Target, a TIR domain-containing protein from Betaproteobacteria bacterium (the sequence shown may be one domain of it): MPRFYIGHSEGDKEIWKASNVAAEANFLITVELSFAGQDPKPAERYKAALLALGKDATKRRPLSKYCWIFSLDSKLIEVFQTLVDHLGVEHHSYTAVDLKSGEGLSYDAEKRLVCEFYSKNWMA
Starting binder, a minibinder of 94 residues: MTMEENLEMFRRILRRIGISEEKIERAVEEARRALREMGYNPDSEAPPGSGNQDLAFEIFNLVAKALGDITAEEFKEMLKLLLQFKQERREREQ

Predicted complex (target, then binder):
């Protein structure tokens, strides 16, 4: 079971602890943080976004440094709004996928493009 | 939603964030022109070959491009309002 740390202070351990997802995971979240100088605290924004999605550690699990699965009672639009609110639109890119419906939303900060996709359209 | 219905939705969104009517009309007409050049018509509801995707996010991207120099905060507000509209529509359809 992977442990994933952003930041190495003792105060960061709670969010990054390995956990069992208490229910079937229904969202996949990926983030590409920009460290190119304009956002003074990108890791703090990322941590805040993850906590806002789900404060209950049994409902989230890191698959890699910037890739998480969640078990959420939220709809895709609400999940994506949370990402927009915390990561903004200037520097960071992100994607949310509803694993049950196959619907996803992504934002590319370099191009300022928002994309909607469905597994039926993309993989059929 | 059709191409023209989406364009009308974006007029309302842009008014709400405070974009002038002159700039709104210019941006919507430029987006409409771009859509026609891509092969869409007023009654189009989805990109060709896309299945059940709709036009809203593609039109969002074209309108944002046509506005040009809007701030990051204005772009964020446009996106948030689009997301709110789509959420409300889904709730009505359930």
């Amino acid at each position: 079971m992977p442990r994933f740390y952003i930041g190495h202070s003792e105060g960061d351990k709670e969010i990054w602890k390995a956990s069992n997802v208490a229910a079937e995971a229904n969202f996949l979240i990926t983030v590409e943080l920009s460290f190119a100088g304009q956002d003074p605290k990108p890791a703090e924004r990322y941590k805040a976004a993850l906590l806002a999605l789900g404060k209950d550690a049994t409902k989230r699990r890191p698959l890699s440094k910037y890739c998480w699965i969640f078990s959420l009672d939220s709809k895709l639009i609400e999940v994506f709004q949370t990402l927009v609110d915390h990561l903004g639109v200037e520097h960071h890119s992100y994607t949310a996928v509803d694993l049950k419906s196959g619907e996803g939303l992504s934002y590319d900060a370099e191009k300022r493009l928002v994309c909607e996709f469905y597994s039926k359209n993309w993989m059929a | 939603m059709t191409m023209e219905e989406n364009l009308e939705m974006f007029r309302r969104i842009l008014r709400r964030i405070g974009i002038s009517e002159e700039k709104i009309e210019r941006a919507v007409e430029e987006a409409r022109r771009a859509l026609r050049e891509m092969g869409y018509n007023p009654d189009s509801e989805a990109p060709p070959g896309s299945g059940n995707q709709d036009l809203a996010f593609e039109i969002f991207n074209l309108v944002a491009k046509a506005l040009g120099d809007i701030t990051a905060e204005e772009f964020k507000e446009m996106l948030k309002l689009l997301l709110q509209f789509k959420q409300e529509r889904r709730e009505r359809e359930q």

Experimental measurements play no part here; both the structures and the binding outcomes are computational predictions.

The site on the target has two characters. One part is greasy: Ile77, Phe80 and Val84 on helices, Val89 in a loop, and Leu105, Tyr107 and Val114 on strands. Around it lies a good deal of negative charge, from Glu78, Asp85, Glu90, Glu103 and Glu116.

The starting binder covers this site with a loop and two helices. In the loop, Gln53 reaches the backbone of target Glu116, while Asp54 sits uncomfortably near the same glutamate, like charge facing like. On helix 3, Phe57 and Phe60 lie against Val114, and Asn61 hydrogen-bonds to its backbone. On helix 4, Phe75, Lys76, Leu79, Leu83 and Gln87 run along the greasy part, and Lys80 and Arg90 form salt bridges with Asp85 and Glu103. Each mutant below is compared with the parent sequence, meaning the best design so far, which at first is the starting binder.

The first mutant has one edit, Gln84 to Lys. According to the prediction, it makes the binder neither better nor worse at holding the target, so the parent sequence stays. Gln84 is on helix 4, at the margin of the interface, where it only grazes target Gln81. Lys84 does the same. A likely reason for the flat result is that a side chain with so little contact has little to lose or gain.

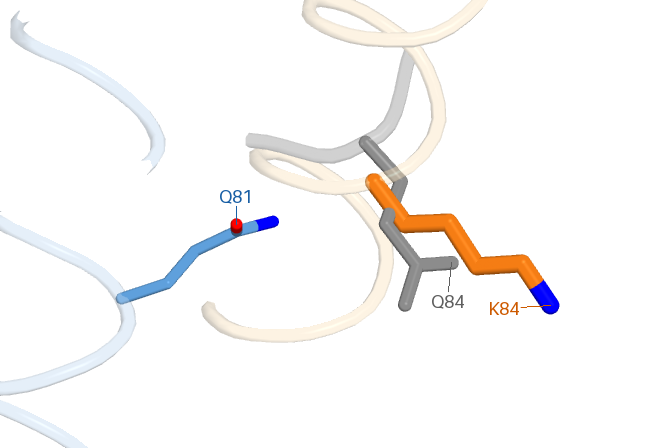
Gln84 to Lys near target Gln81, with the old side chain in gray, the new one in orange and the target's residue in blue. Only one of the repeated predictions is pictured each time, with dashes for its possible hydrogen bonds; the text counts only contacts that most of the models share.

Next comes Leu83 to Ser, also on helix 4. Against the parent sequence, this edit is predicted to leave a far poorer binder, and it is dropped. Leu83 nestles among target Ile77, Phe80 and Gln81. With Ser83 the model no longer places the binder confidently, so there are no new contacts to read. The probable reason is size and polarity: serine is small and polar, and cannot fill the greasy space that leucine leaves.

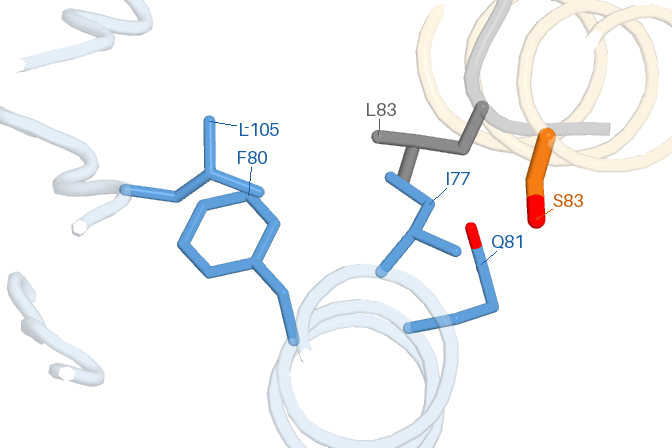
Leu83 to Ser, with target Ile77, Phe80, Gln81 and Leu105.

The next mutant combines Gln53 to Lys, Phe57 to Ile, Phe60 to Leu and Lys86 to Phe. With these edits, the overall complex seems far more loosely bound in the prediction, and the parent sequence stays. Lys53 loses the hydrogen bond to the Glu116 backbone and the contact with Tyr118. Ile57 keeps Val114 but gives up Leu105 and Glu116. Leu60 still rests on Val114, and Phe86, replacing a lysine that hardly met Glu116, now lies on Ile77. The smaller side chain at 57 may be part of the trouble, but four edits arrive together and none can be singled out.

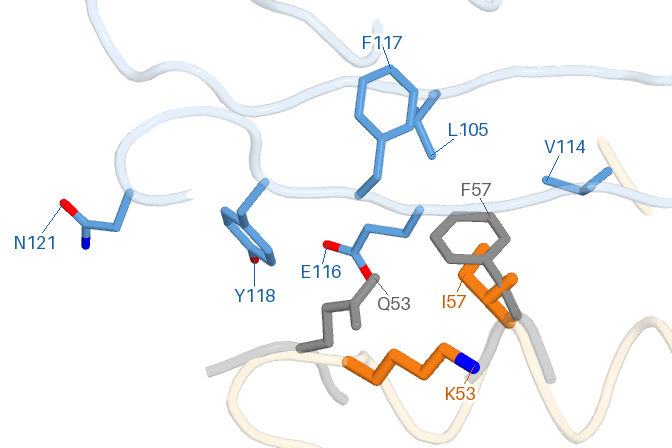
Phe57 to Ile and Gln53 to Lys, with target Leu105, Val114, Glu116, Phe117, Tyr118 and Asn121.

Now take Gln53 to Arg, Ile59 to Thr, Lys65 to Glu and Phe75 to Pro. Relative to the parent sequence, the set is likely to be strongly detrimental to binding the target, and is not kept. Ile59 and Lys65, on helix 3, have no steady contact with the target to lose. Gln53 and Phe75 do: Phe75 covers target Val89, Tyr107 and Arg112. The mutant has no reliable predicted placement, so its contacts are unknown. Proline's smaller bulk at 75 is one plausible weakness, though the set doesn't isolate it.

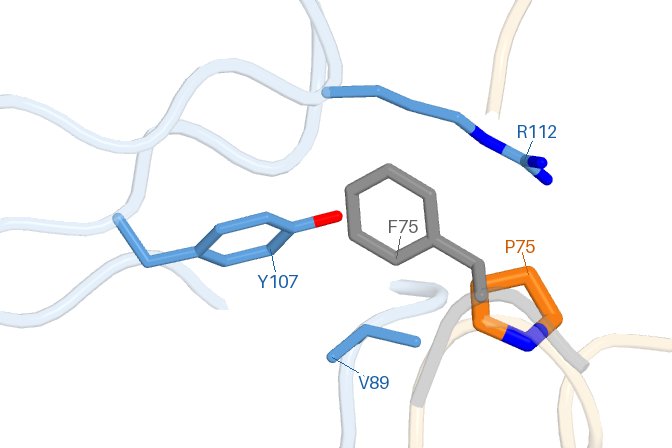
Phe75 to Pro, with target Val89, Tyr107 and Arg112.

Consider Asn61 to Ile, Ala72 to Val, Gln87 to His and Glu91 to Asp, made together. Relative to the parent sequence, the predicted affinity of this binder for the target is much lowered, and the parent sequence stands. Asn61, on helix 3, touches Leu113 and hydrogen-bonds to the backbone of Val114. On helix 4, Ala72 meets Glu90, Gln87 meets Ile77, and Glu91 has no steady partner. The model can't settle the mutant on the site. Isoleucine has no polar group in its side chain to replace asparagine's hydrogen bond, which may contribute, but the blame remains shared.

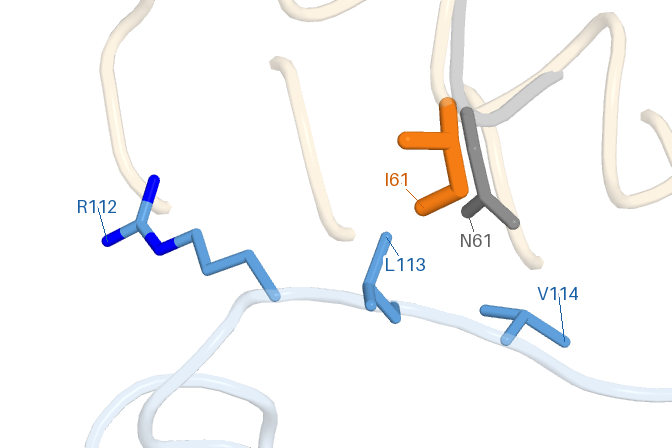
Asn61 to Ile, laid onto the earlier design's pose, with target Arg112, Leu113 and Val114.

The next mutant carries Phe57 to Asn, Asn61 to Trp, Lys76 to Met and Gln87 to Tyr. According to the prediction, these edits make the binder far worse at holding the target, and they are not carried forward. Phe57 is the aromatic side chain over Leu105, Val114 and Glu116, and Lys76 lies along Val84 and Val89. Again no trustworthy pose emerges. Asn57 puts a smaller, polar group where a large greasy one sat, and Trp61 puts a bulky one where a compact asparagine sat. Either could hurt; the prediction doesn't say which does.

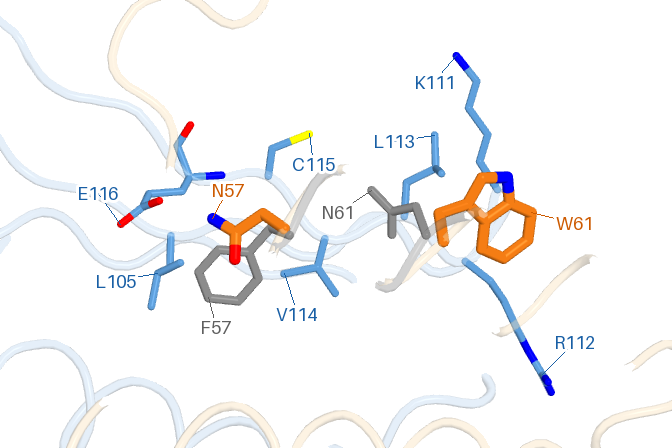
Asn61 to Trp and Phe57 to Asn, laid onto the earlier design's pose, with target Leu105, Lys111, Arg112, Leu113, Val114, Cys115 and Glu116.

Helix 4 alone is edited next: Phe75 to Val, Lys76 to Thr, Leu83 to Tyr and Gln87 to His. Against the parent sequence, this mutant is predicted to be a far poorer binder, and the parent sequence remains. All four residues touch the target beforehand, from Val89 at one end to Ile77 at the other. Afterwards the model offers no dependable contacts. Val75 and Thr76 are both shorter than what they replace, so lost coverage is a reasonable guess, with the share of each edit unknown.

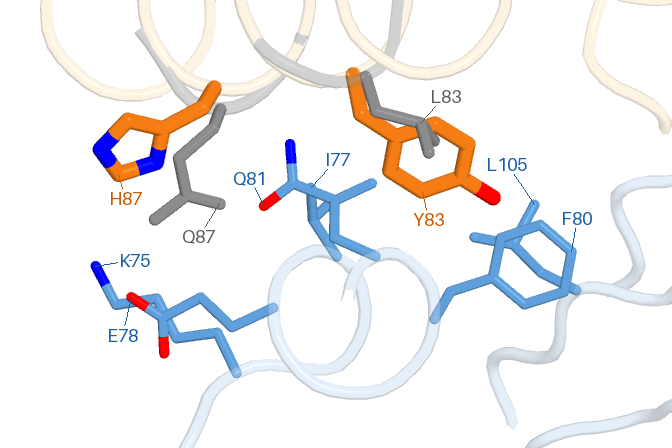
Leu83 to Tyr and Gln87 to His, laid onto the earlier design's pose, with target Lys75, Ile77, Glu78, Phe80, Gln81 and Leu105.

Arg90 to His is a single edit near the end of helix 4. With it, the overall complex seems just as tightly bound in the prediction, and the parent sequence is unchanged. Arg90 forms a salt bridge with target Glu103. His90 gives that up, and instead touches and hydrogen-bonds to the target's Lys75. One contact replaces another, which may be why the balance hardly moves.

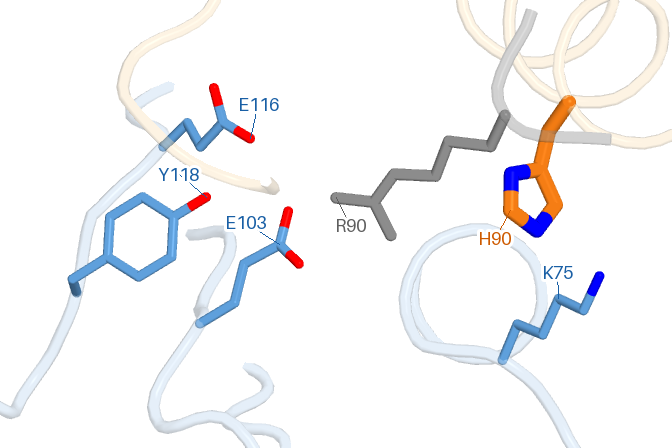
Arg90 to His, with target Lys75, Glu103, Glu116 and Tyr118.

Gln53 to Arg, met earlier in company, now appears alone. The edit is likely, relative to the parent sequence, to be neutral for binding the target, and it isn't adopted. Gln53 hydrogen-bonds to the backbone of Glu116 and touches Tyr118. Arg53 lies against Glu116 and Phe117 instead, and neighboring Asp54 gains a hydrogen bond from its own backbone to Glu116. Arginine's positive charge suits a glutamate, and this probably offsets the lost contacts. The result also shows that Arg53 by itself doesn't account for the earlier failure.

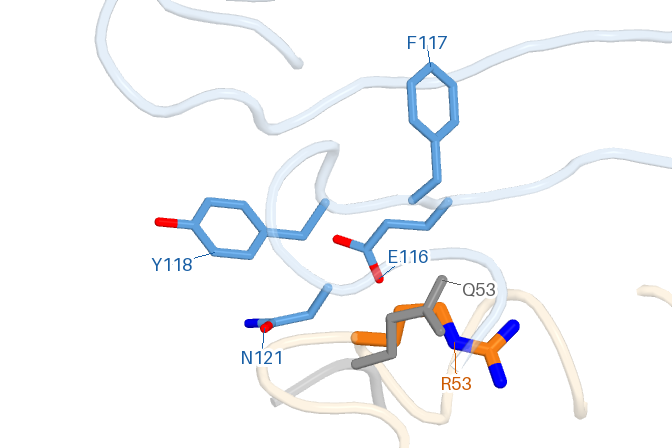
Gln53 to Arg, with target Glu116, Phe117, Tyr118 and Asn121.

Consider Phe75 to Tyr, alone on helix 4. Relative to the parent sequence, the predicted affinity for the target is neither raised nor lowered, and the parent sequence stays. Tyr75 keeps all of phenylalanine's neighbors, Val89, Tyr107 and Arg112, and adds a hydrogen bond to the backbone of Arg112. Keeping the aromatic ring plausibly preserves binding; why the extra hydrogen bond brings no predicted gain isn't clear from the contacts.

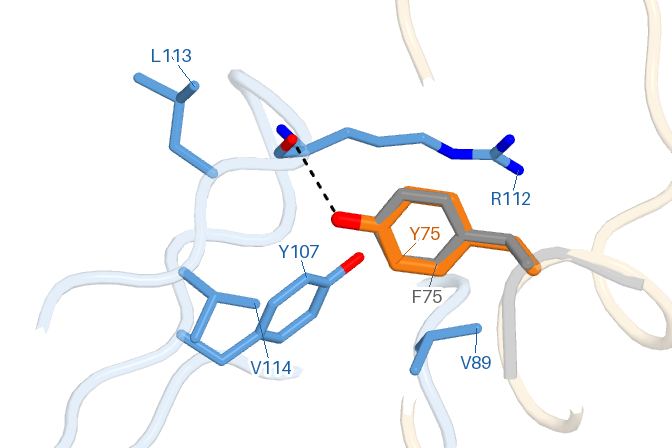
Phe75 to Tyr, with target Val89, Tyr107, Arg112, Leu113 and Val114.

The next mutant joins Gln53 to Asn, Leu83 to Arg, Arg90 to Glu and Glu91 to Pro. According to the prediction, it is far worse at holding the target, and the parent sequence continues. No confident arrangement at the site is modelled. Two of the edits look unfavorable on simple grounds: Arg83 brings charge to the greasy patch of Ile77 and Phe80, and Glu90 faces target Glu103 with the same charge. These are suspicions, since Asn53 and Pro91 change at the same time.

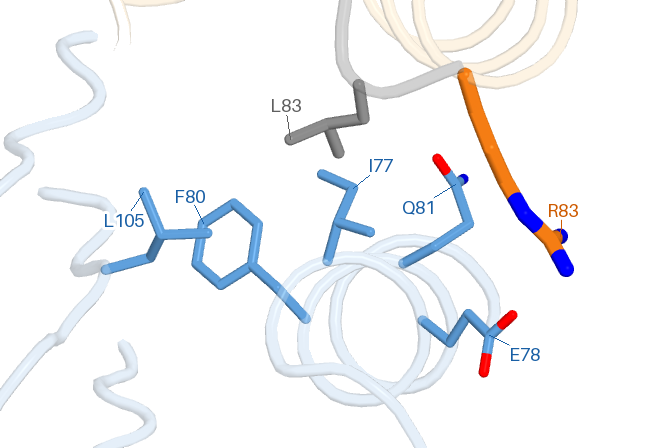
Leu83 to Arg, with target Ile77, Glu78, Phe80, Gln81 and Leu105.

Then come Gln53 to Asn, Asn61 to Met, Leu83 to His and Gln87 to Ile. Against the parent sequence, these edits are predicted to leave a far poorer binder, and they go no further. The model again loses its grip on where the binder sits. Met61 can't renew asparagine's side-chain hydrogen bond to the Val114 backbone, and His83 is more polar than the leucine it replaces. Both fit the poor outcome, and neither is proved to cause it.

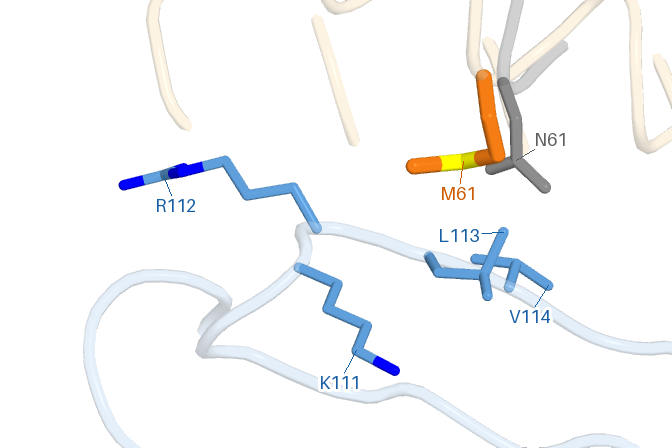
Asn61 to Met, with target Lys111, Arg112, Leu113 and Val114.

Lys86 to Val is a lone edit on helix 4. With it, the overall complex seems more tightly bound in the prediction, and this mutant becomes the parent sequence. Lys86 has only a glancing contact with target Glu116. Val86 rests on Ile77 instead. The likely reason is a match of polarity: a greasy side chain now meets a greasy neighbor.

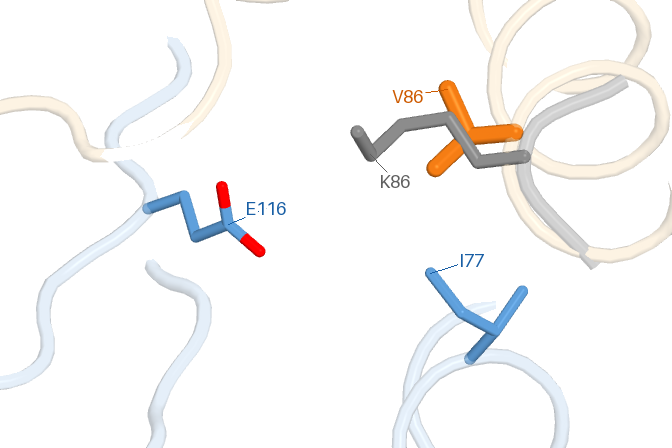
Lys86 to Val, with target Ile77 and Glu116.

On this new parent sequence, four edits come together: Gln53 to Met, Phe60 to Met, Lys80 to Phe and Leu83 to Phe. The set is likely, relative to the running best, to be detrimental to binding the target, and Val86 alone carries on. In the new parent's model Gln53 only skims Glu116; Met53 lies on Phe117. Met60 loosens its hold on Val114. Phe80 swaps the salt bridge with Asp85 for contact with Gln81 and Val84, while Phe83 keeps all of leucine's neighbors. Leu79 loses Val84, though the Ile70 backbone gains a hydrogen bond to Arg112. The lost charge pair at 80 may matter, but isn't isolated.

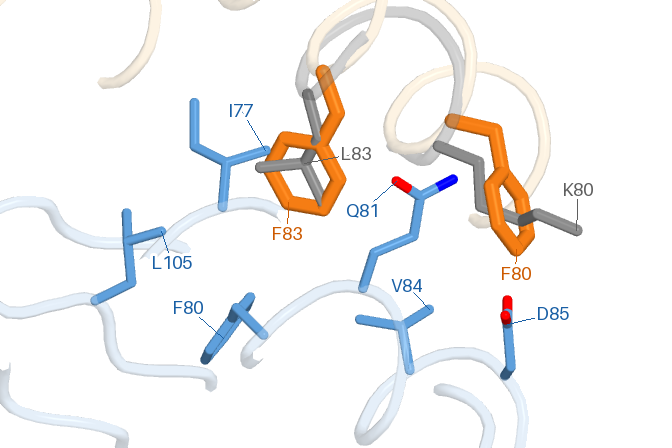
Leu83 to Phe and Lys80 to Phe, with target Ile77, Phe80, Gln81, Val84, Asp85 and Leu105.

Consider Asn52 to Lys, Gln53 to Met, Asn61 to Leu and Gln87 to Val. Relative to the parent sequence, the predicted affinity for the target is much lowered, and the edits are set aside. Asn52, in the loop, barely meets Glu116. Gln87 now both touches Ile77 and hydrogen-bonds to Glu78. The mutant's pose is too uncertain to interpret. Leu61 and Val87 both lack polar side-chain groups, so neither can restore the hydrogen bond lost at its position, a possible but unseparated cause.

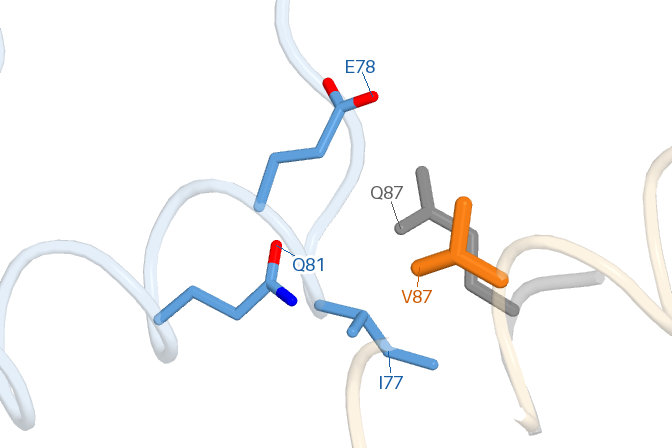
Gln87 to Val, with target Ile77, Glu78 and Gln81.

The next mutant has Gln53 to His, Phe60 to Trp, Lys80 to Phe and Arg90 to Trp. According to the prediction, it is far worse at holding the target, and the parent sequence holds. Yet the contacts look busy: His53 meets Glu116 and Tyr118, Trp60 stays on Val114, Phe80 lies on Gln81, and Trp90 touches Ile77, Glu103 and Glu116. What disappears is charge pairing, Lys80 with Asp85 and Arg90 with both glutamates. That may contribute, but the contacts don't fully explain so large a drop.

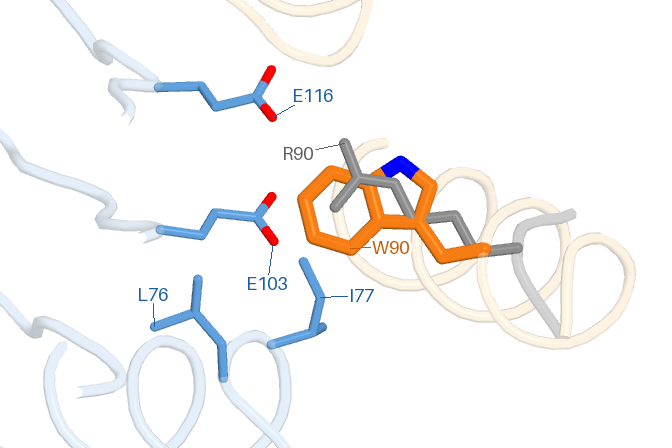
Arg90 to Trp, with target Leu76, Ile77, Glu103 and Glu116.

Finally, Ala46 to Lys, Asn52 to Gly, Gln53 to Arg and Phe75 to Leu are made together. Against the running best, this mutant is predicted to be a better binder, and it becomes the parent sequence. Lys46 touches nothing steadily, and Gly52 only brushes Glu116 and Phe117. Arg53 forms a salt bridge with Glu103 and a backbone hydrogen bond to Glu116. Leu75 keeps Val89 and Arg112 but leaves Tyr107. Asn61 now also touches Val114, Lys76 reaches Gly88, and the Ile70 backbone hydrogen-bonds to Arg112. Arginine's charge suits this acidic corner, a likely help, though the gain belongs to the set.

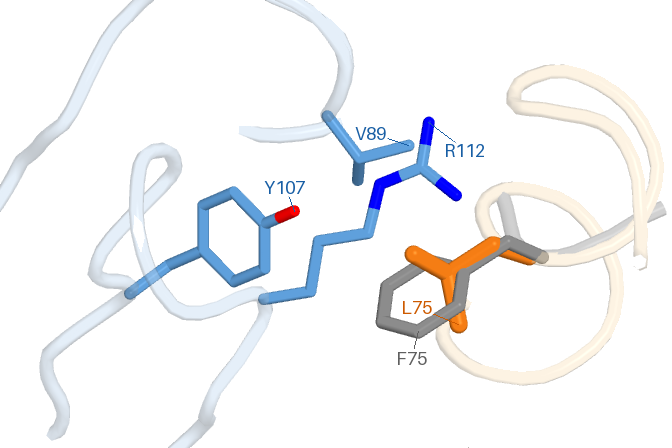
Phe75 to Leu, with target Val89, Tyr107 and Arg112.

The best design overall is this last mutant, which carries Lys46, Gly52, Arg53, Leu75 and Val86: MTMEENLEMFRRILRRIGISEEKIERAVEEARRALREMGYNPDSEKPPGSGGRDLAFEIFNLVAKALGDITAEELKEMLKLLLQFVQERREREQ

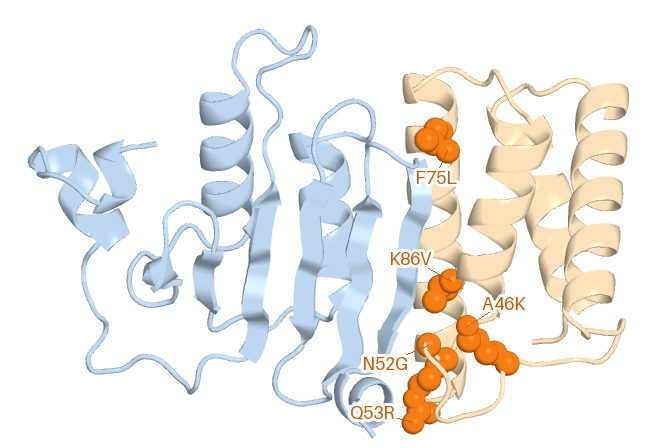
The whole final complex, with the target in pale blue, the binder in pale orange and the side chains that differ from the start as orange spheres.

What does this target want from a binder? The predictions favor a greasy core on helices 3 and 4. The clearest position is 83, where Ser alone is far worse; leucine among Ile77, Phe80 and Gln81 is the safe choice, and polar or charged replacements are best avoided. Position 86 favors a modest greasy side chain, since Val alone brings a gain against Ile77. Position 75 accepts Phe or Tyr equally, and Leu works within the final set, whereas the sets with Val or Pro fail. Phe57 and Phe60 are best kept, with the caution that their replacements were only ever tried in company.

Around that core, the predictions favor polar and positive groups matched to the target's acids. Lys80 faces Asp85, and both sets that replace it with Phe do worse. Arg53 is harmless alone and forms a salt bridge with Glu103 in the final design. Arg90 pairs with Glu116 there, but His90 does equally well, so that charge seems less critical. Asn61 and Gln87 supply hydrogen bonds to the Val114 backbone and to Glu78; every set that changes either one is far worse, though no edit at either position is tested alone. Extra negative charge facing Glu78, Glu103 or Glu116 is best avoided, and Glu91, close to Glu78 in the final design, is a remaining weak point. Edits at the rim, such as Lys84, change little.